Mutating a nanobody against a bacterial DUF3850 domain-containing protein

The target was a bacterial DUF3850 domain-containing protein: MSFGITKTIPADEGMERVDGLYDGSVQEFEFHMAGQPSKLQVGDYVYTIFQHHIRGRLKIKEFKGGATNPKSGKPRTLVYVEAPGDKLAEPIPRKGHQGTRYYDGADWPA

The starting nanobody, numbered sequentially rather than by an antibody scheme, was: QVQLVESGGGLVQPGGSLRLSCAASGFEFDFFSMNWYRQVPGQGLEWVTSISVLGSPFYADSVKGRFTVSRDNPKSTVSLQMNSLKPEDTGVYYCMARFPFDPEDAHWGQGTQVTVSS

Predicted complex (target, then binder):
Amino acid sequence: MSFGITKTIPADEGMERVDGLYDGSVQEFEFHMAGQPSKLQVGDYVYTIFQHHIRGRLKIKEFKGGATNPKSGKPRTLVYVEAPGDKLAEPIPRKGHQGTRYYDGADWPA
Amino acid sequence: QVQLVESGGGLVQPGGSLRLSCAASGFEFDFFSMNWYRQVPGQGLEWVTSISVLGSPFYADSVKGRFTVSRDNPKSTVSLQMNSLKPEDTGVYYCMARFPFDPEDAHWGQGTQVTVSS
């Protein structure tokens, strides 16, 4: 089981942007989430959803606090990941969502 | 108040170079993904390049190897060095900031015109 979170990549980012997380062109990247990641640990995963499919996952290496949403004033935590991630050859159907959802990795191939 | 102001556009011959700049204010620049898009005449808005919070650059295939994005967090600026320009690069270039992959809170500049013509 590979615990983590799902994050939806907006459609206007394009597949080339998504592929860049997995093709070795970069060595690190970040996501963010609201609040504090009380259930999430270094070594857990961020699973990317794009065009209604899980496309892959990236391993979490660090959390960074201190960010603030400029509209709401509420705190955000940056979630730093190692890149490239693990890309799925066969994407898993998964409806996108706003924000962050915990995910137990049950559908991830063994 | 979030503001993004692009500059550095102009008229250049094919094969030439331009350097675009985007000055940001009104938000914590260091925590935002910075993006360049372009509006090409007769076409929709096209993603050109992004630079992550950690400084990781991403490029559309059409510009890879010719364009270089960079950010200067102390100065709250992002820059786009455009080399080997082609007529197909003609368009209005927009700077955009948002938290990484946040669909609701994109902040856009007014754009700067780039024209590549003999």

Every structure and outcome here came from computational prediction rather than measurement.

1. For the first mutant, with glycine in place of the binder's Arg98 in CDR3, predicted binding deteriorated sharply. The arginine had formed salt bridges with the target's Asp12 and Glu13, and the mutant could not be placed reliably. Lost charge pairing or a floppier loop may have been responsible. The starting design remained the current lead.

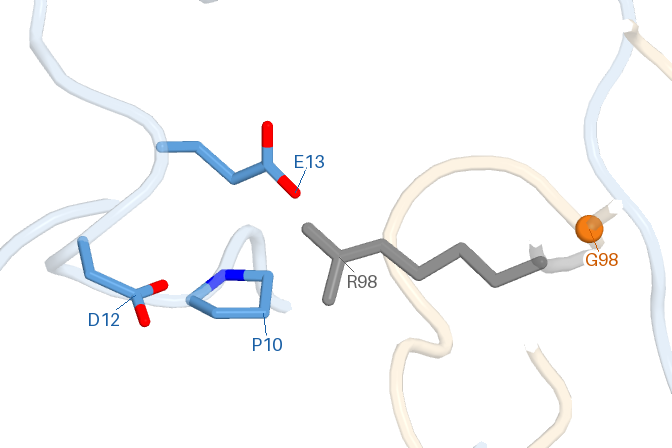
Glycine in place of Arg98 near target Asp12 and Glu13, with the old side chain gray, the new residue orange and target residues blue. Dashes in these pictures mark polar contacts in a single prediction; the text counts only contacts that most of the models share.

2. With arginine in place of Leu54 in CDR2 and tyrosine in place of Asp102 in CDR3, the modelled complex strengthened. The leucine had rested against the target's Glu28, Phe29 and Tyr80. Arginine gave up Phe29 but formed salt bridges with target Glu28 and Glu62 and a hydrogen bond to Tyr80, while residue 102 still lay against target His32. A positive charge plausibly suited this acidic patch, though neither mutation was tested alone. Both were carried forward.

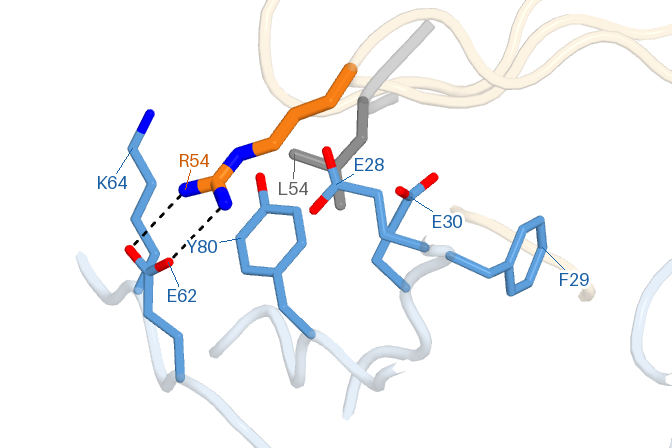
Arginine in place of Leu54, near target Glu28, Glu62 and Tyr80.

3. Putting aspartate in place of Ser56 in CDR2 and leucine in place of Phe99 in CDR3 greatly loosened the current lead's predicted grip. Aspartate traded serine's hydrogen bond to the backbone of target Glu28 for a negative charge beside that acidic residue. Leucine retained the target's His32 and Pro70 but no longer reached Thr68, Asn69 or Arg76. Either change could have hurt, and both were dropped.

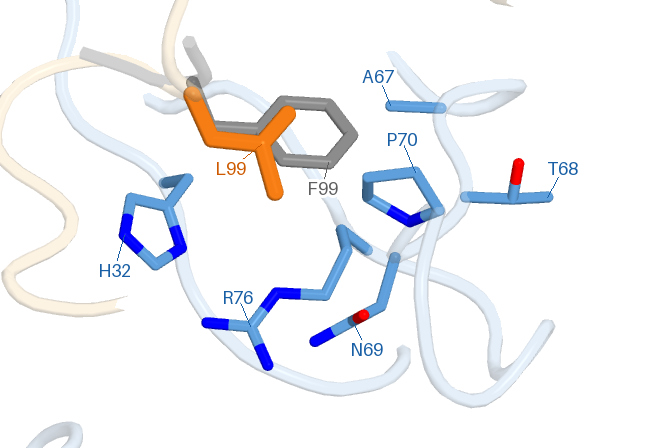
Leucine in place of Phe99, near target His32, Pro70 and Arg76.

4. The predicted interface with arginine in place of Phe58 in CDR2 and methionine in place of Phe101 in CDR3 was far worse than the current lead's. Phe58 had covered the target's Arg17, Gly20, Leu21, Val26 and Phe29. Arginine paired with target Glu13, but left most of that largely nonpolar patch and brought its charge close to Arg17. Methionine kept most of Phe101's contacts, losing target Leu21. The pair was discarded.

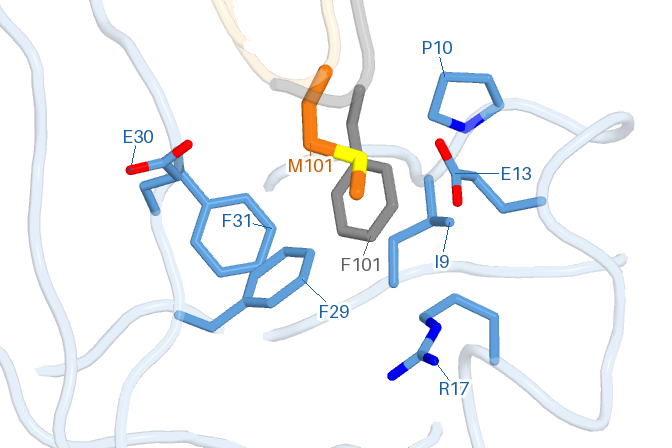
Methionine in place of Phe101, near target Ile9, Phe29 and Phe31.

5. For the mutant with tyrosine in place of Phe58, computed binding fell steeply. Of the ring's former target partners only Val26 remained, and the binder's nearby Ser52 and Ser56 lost contacts too. The patch apparently had little room or tolerance for an added hydroxyl, so phenylalanine stayed.

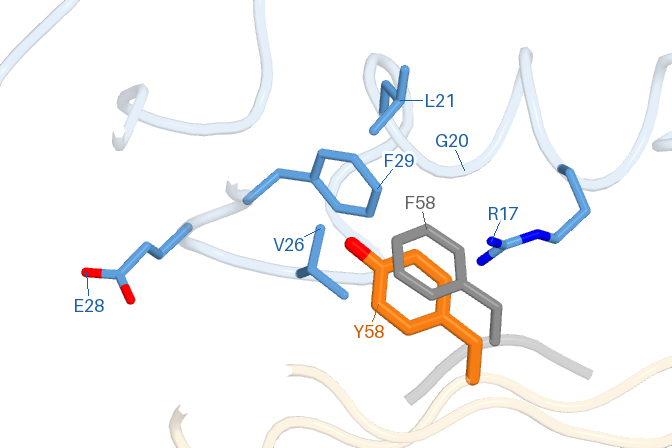
Tyrosine in place of Phe58, near target Arg17, Leu21 and Val26.

6. With isoleucine in place of the binder's Phe31 in CDR1 and tryptophan in place of Arg54, the complex was predicted to weaken greatly. Phe31 had lain across the target's Lys64, Gly66, Ala67 and Leu78, and tryptophan could not reproduce arginine's salt bridges. No dependable binding arrangement emerged, leaving the cause uncertain, and neither mutation was kept.

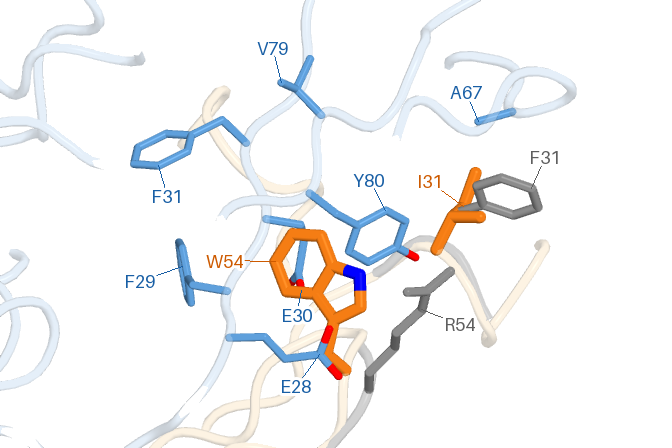
Tryptophan in place of Arg54 and isoleucine in place of binder Phe31, overlaid on the earlier pose near target Glu28, Ala67 and Tyr80.

7. Introducing glutamine in place of the binder's Glu28 in CDR1 improved the modelled grip. Glutamate had hydrogen-bonded to the backbone of target Thr68, and glutamine reached the backbone of Gly66 as well. An amide can both donate and accept hydrogen bonds, but simply removing the charge may have been what helped. This mutant became the current lead.

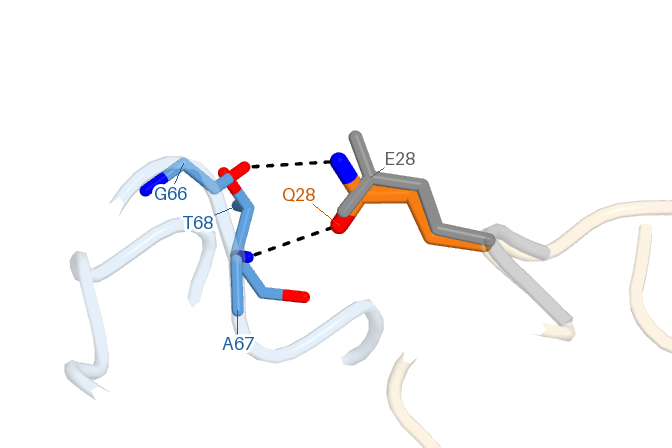
Glutamine in place of binder Glu28, near target Gly66, Ala67 and Thr68.

8. The computed interface with tyrosine in place of Ser56 and tryptophan in place of Phe101 was worse than the current lead's. Tyrosine spread over target Val26, Gln27 and Glu28 but lost serine's hydrogen bond to the backbone. Tryptophan gained a hydrogen bond to target Glu13 and lost touch with Pro10. The extra bulk seemingly did not repay what it displaced, and both were set aside.

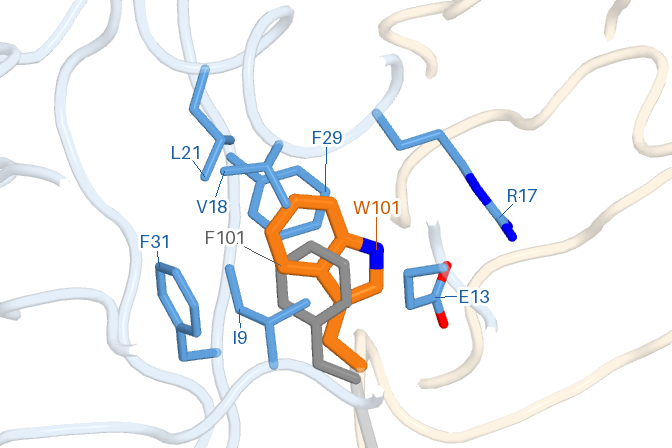
Tryptophan in place of Phe101, near target Glu13, Leu21 and Phe29.

9. For the mutant with threonine in place of Val53 in CDR2, predicted binding improved. Threonine preserved valine's backbone hydrogen bond to target Glu30 and added side-chain bonds to Glu30 and Tyr80, though contact with Leu78 lapsed. Its hydroxyl probably satisfied these polar neighbours with little change in shape. The binder's Asp30 also paired with target Lys64, and the mutation was carried forward.

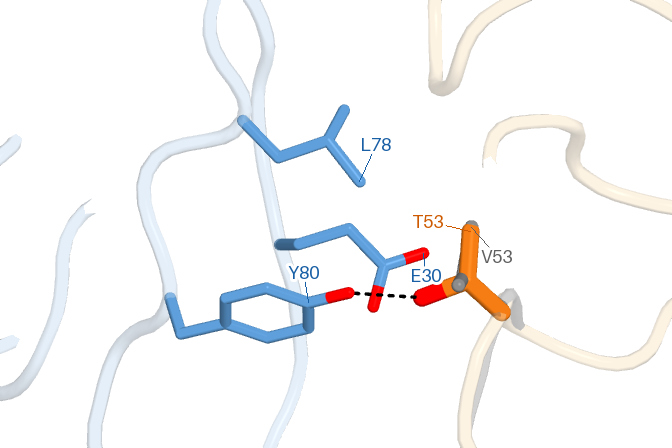
Threonine in place of Val53, near target Glu30, Leu78 and Tyr80.

10. With valine in place of Ser56 and tryptophan in place of Phe101, the modelled complex weakened. Valine, lacking a hydroxyl, lost the bond to the target's Glu28 backbone and only grazed Val26. Tryptophan kept its nonpolar neighbours but this time lost target Glu13. Their effects could not be separated, and the current lead stood.

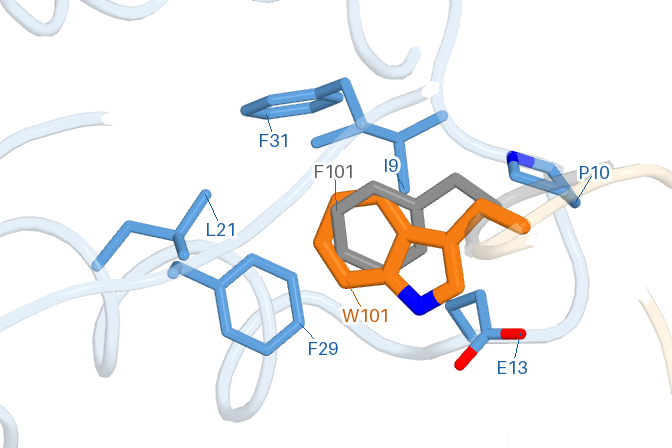
Tryptophan in place of Phe101, near target Ile9, Pro10 and Phe31.

11. Putting glutamate in place of Ser50 in CDR2, tyrosine in place of Arg54 and isoleucine in place of Phe101 severely loosened the predicted grip. Glutamate turned a hydrogen bond with target Arg17 into a salt bridge. However, tyrosine exchanged the salt bridges to target Glu28 and Glu62 for a hydrogen bond to Glu62, and isoleucine touched only target Ile9 and Phe29. Those losses may have outweighed any gain, and none of the mutations was kept.

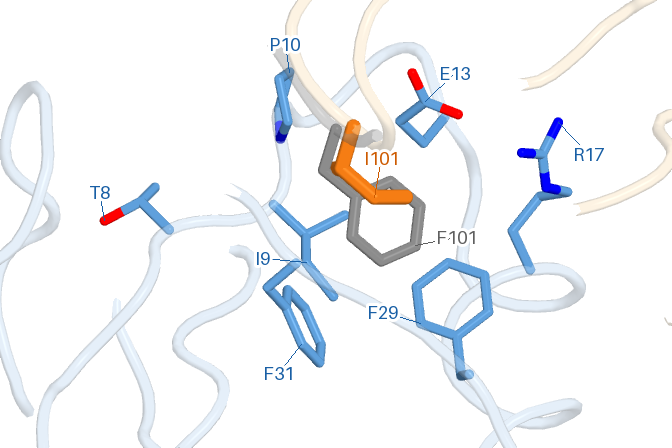
Isoleucine in place of Phe101, near target Ile9, Phe29 and Phe31.

12. The predicted interface with aspartate in place of Ser50, tyrosine in place of Phe99 and glycine in place of Asp105 in CDR3 was better than the current lead's. Aspartate formed a salt bridge with target Arg17. Tyrosine gave up target Asn69 but extended onto Ala67, Thr68 and Leu78, hydrogen-bonding to the Thr68 backbone. Glycine surrendered a salt bridge to target Lys71 and a hydrogen bond to Asn69. No single mutation could be credited, and all three went forward.

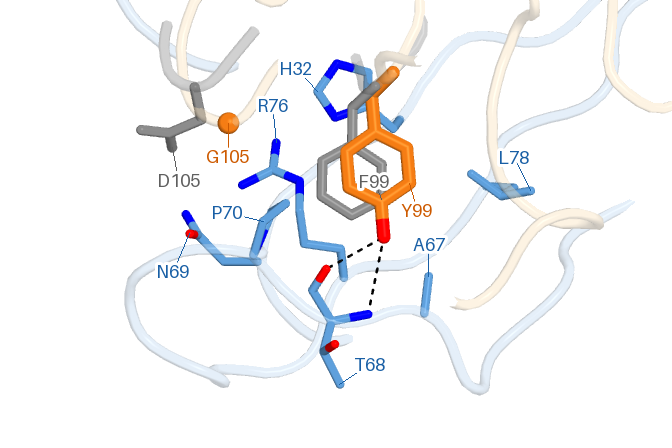
Tyrosine in place of Phe99 and glycine in place of Asp105, near target Thr68, Asn69 and Pro70.

13. For the mutant with valine in place of Phe58, computed binding deteriorated. Valine touched only the target's Gly20, where the ring had also reached Arg17, Leu21, Val26 and Phe29. Being hydrophobic was apparently insufficient without the size to span this patch, and phenylalanine was retained.

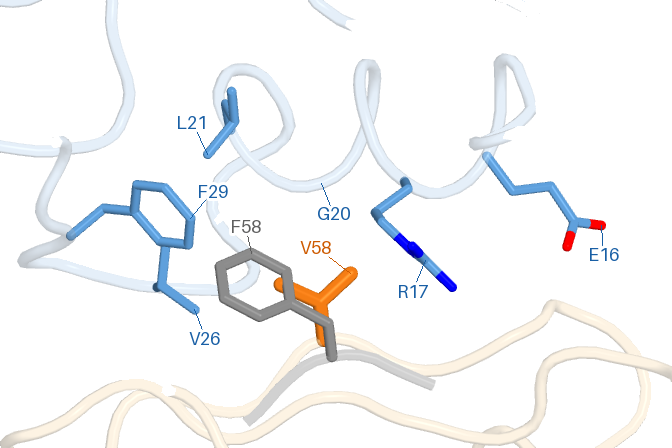
Valine in place of Phe58, near target Gly20, Leu21 and Val26.

14. With glutamate in place of the binder's Phe31 and asparagine in place of both Phe101 and Tyr102, the modelled complex weakened drastically. Glutamate kept only target Ala67 among the ring's partners, Asn101 left the hydrophobic pocket around target Ile9 and Phe29, and Asn102 found no lasting contact. The nanobody shifted on the target, plausibly because three aromatic supports had gone at once. The mutant was discarded.

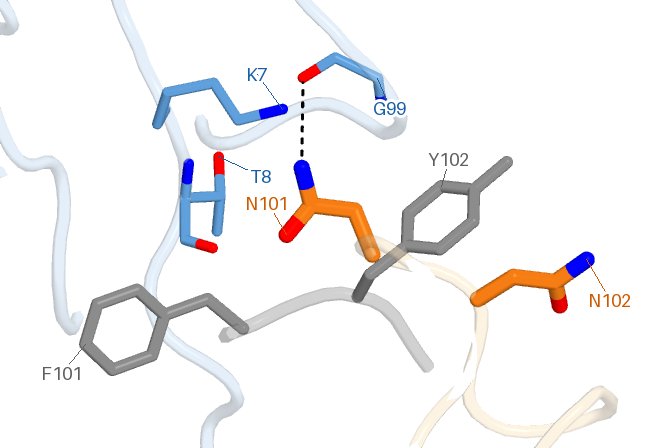
Asparagine in place of Phe101 and Tyr102, with the old binder overlaid on the new pose near target Lys7, Thr8 and Gly99.

15. Introducing leucine in place of Phe101 loosened the expected grip. Leucine still met the target's Glu13, Arg17, Phe29 and Phe31, but missed Ile9 and Leu21. With position 101 changed alone, the result suggested that the flat ring filled the pocket better than a smaller, branched side chain. Phenylalanine stayed.

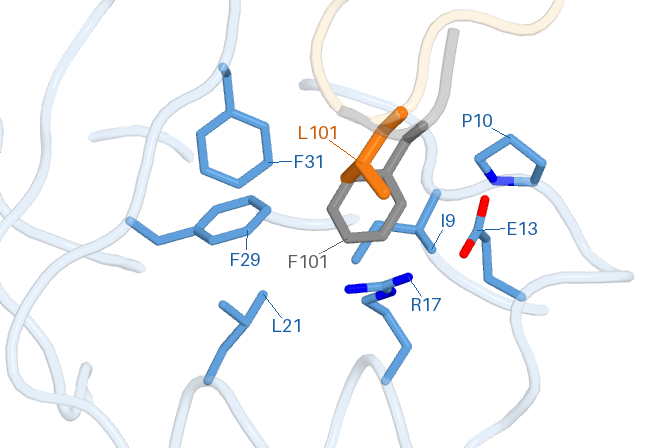
Leucine in place of Phe101, near target Ile9, Leu21 and Phe29.

16. The computed interface with tryptophan in place of the binder's Gln28 was about equal to the current lead's. The hydrogen bonds to target Gly66 and Thr68 vanished, and tryptophan made no stable contact. Those bonds therefore seemed dispensable, and glutamine's earlier benefit more likely came from removing glutamate's charge. Glutamine was kept.

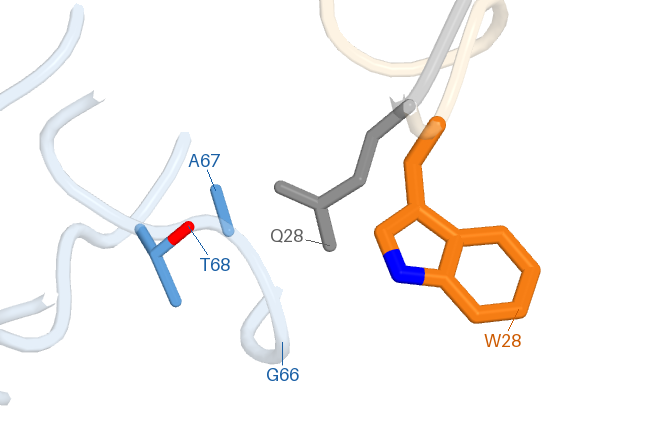
Tryptophan in place of Gln28, near target Gly66, Ala67 and Thr68.

17. For the mutant with threonine in place of Ser56 and serine in place of Pro100 in CDR3, predicted binding declined. Despite its hydroxyl, threonine lost the bond to the target's Glu28 backbone. Serine held none of proline's contacts with target Phe29, Glu30 and His32. Either loss could have mattered, and both mutations were dropped.

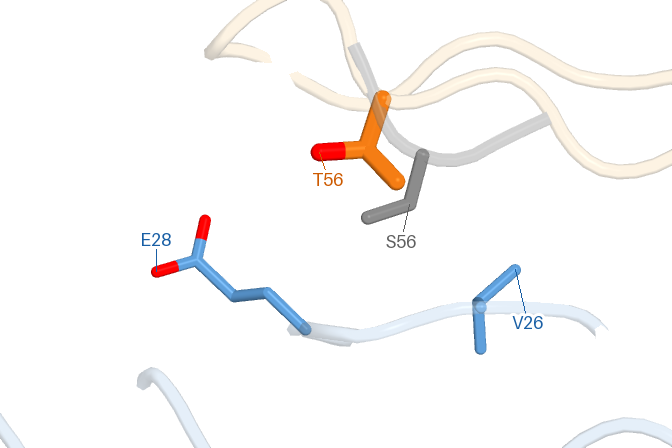
Threonine in place of Ser56, near target Val26 and Glu28.

18. Putting alanine in place of Pro57 in CDR2, valine in place of Phe58 and asparagine in place of Tyr99 greatly loosened the modelled grip. Residue 57 merely brushed the target before and after. Valine again reached only target Gly20, asparagine lost tyrosine's broad footprint, and the nanobody moved. Removing two rings was the likeliest explanation, and the current lead stood.

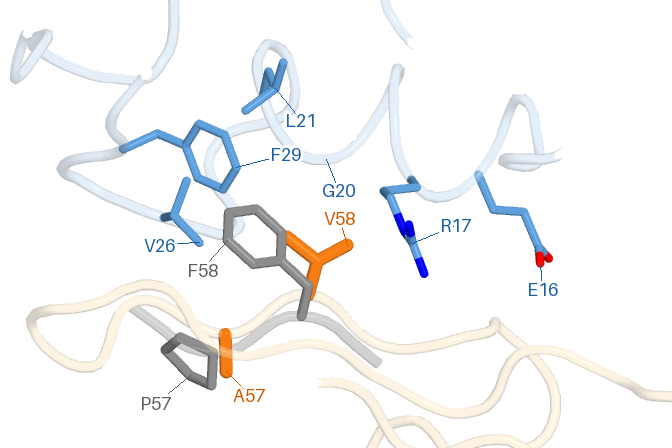
Valine in place of Phe58 and alanine in place of Pro57, near target Gly20, Leu21 and Val26.

19. With alanine in place of Pro100, the predicted complex stayed about as strong as before. Alanine lost target Glu30 but preserved the contact with Phe29 and the backbone hydrogen bond to His32. Proline's ring thus appeared unnecessary, although replacing it offered no gain and the current lead was unchanged.

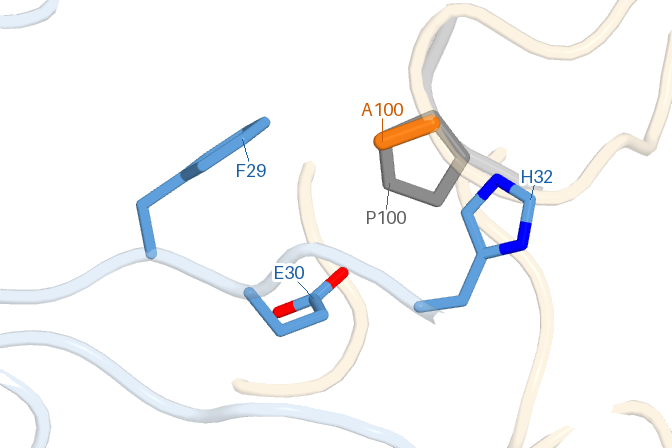
Alanine in place of Pro100, near target Phe29, Glu30 and His32.

The best design overall was mutant 12, carrying Gln28, Asp50, Thr53, Arg54, Tyr99, Tyr102 and Gly105. Its interface was confidently modelled and was predicted to be far better than the starting one. Its sequence was: QVQLVESGGGLVQPGGSLRLSCAASGFQFDFFSMNWYRQVPGQGLEWVTDISTRGSPFYADSVKGRFTVSRDNPKSTVSLQMNSLKPEDTGVYYCMARYPFYPEGAHWGQGTQVTVSS

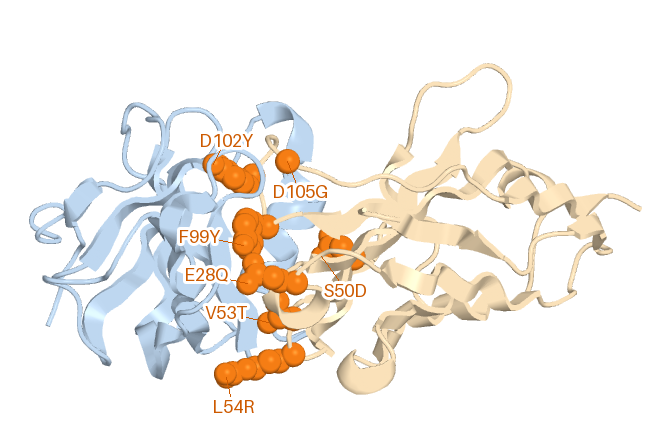
The whole final complex, with the target pale blue, the binder pale orange and side chains that differ from the start as orange spheres.

The predictions favored a binder built around aromatic side chains. The clearest preferences were for Phe58, spanning the target's Leu21 and Val26 patch, and Phe101, filling the pocket lined by target Ile9, Leu21, Phe29 and Phe31. The binder's Phe31, Tyr99 and Tyr102 extended that surface, though they were tested only in combinations.

Around these rings, the models favored matched polar groups: Arg98 beside target Glu13, Thr53 between target Glu30 and Tyr80 and, on less direct evidence, Arg54 at target Glu28 and Glu62, Asp50 at target Arg17, and a small Ser56 bonded to the target's backbone. Binder position 28 did better uncharged, and position 100 accepted proline or alanine. The changes to avoid were glycine at 98, a hydroxyl on the ring at 58, smaller side chains at 58 or 101, and stripping out several aromatic contacts together.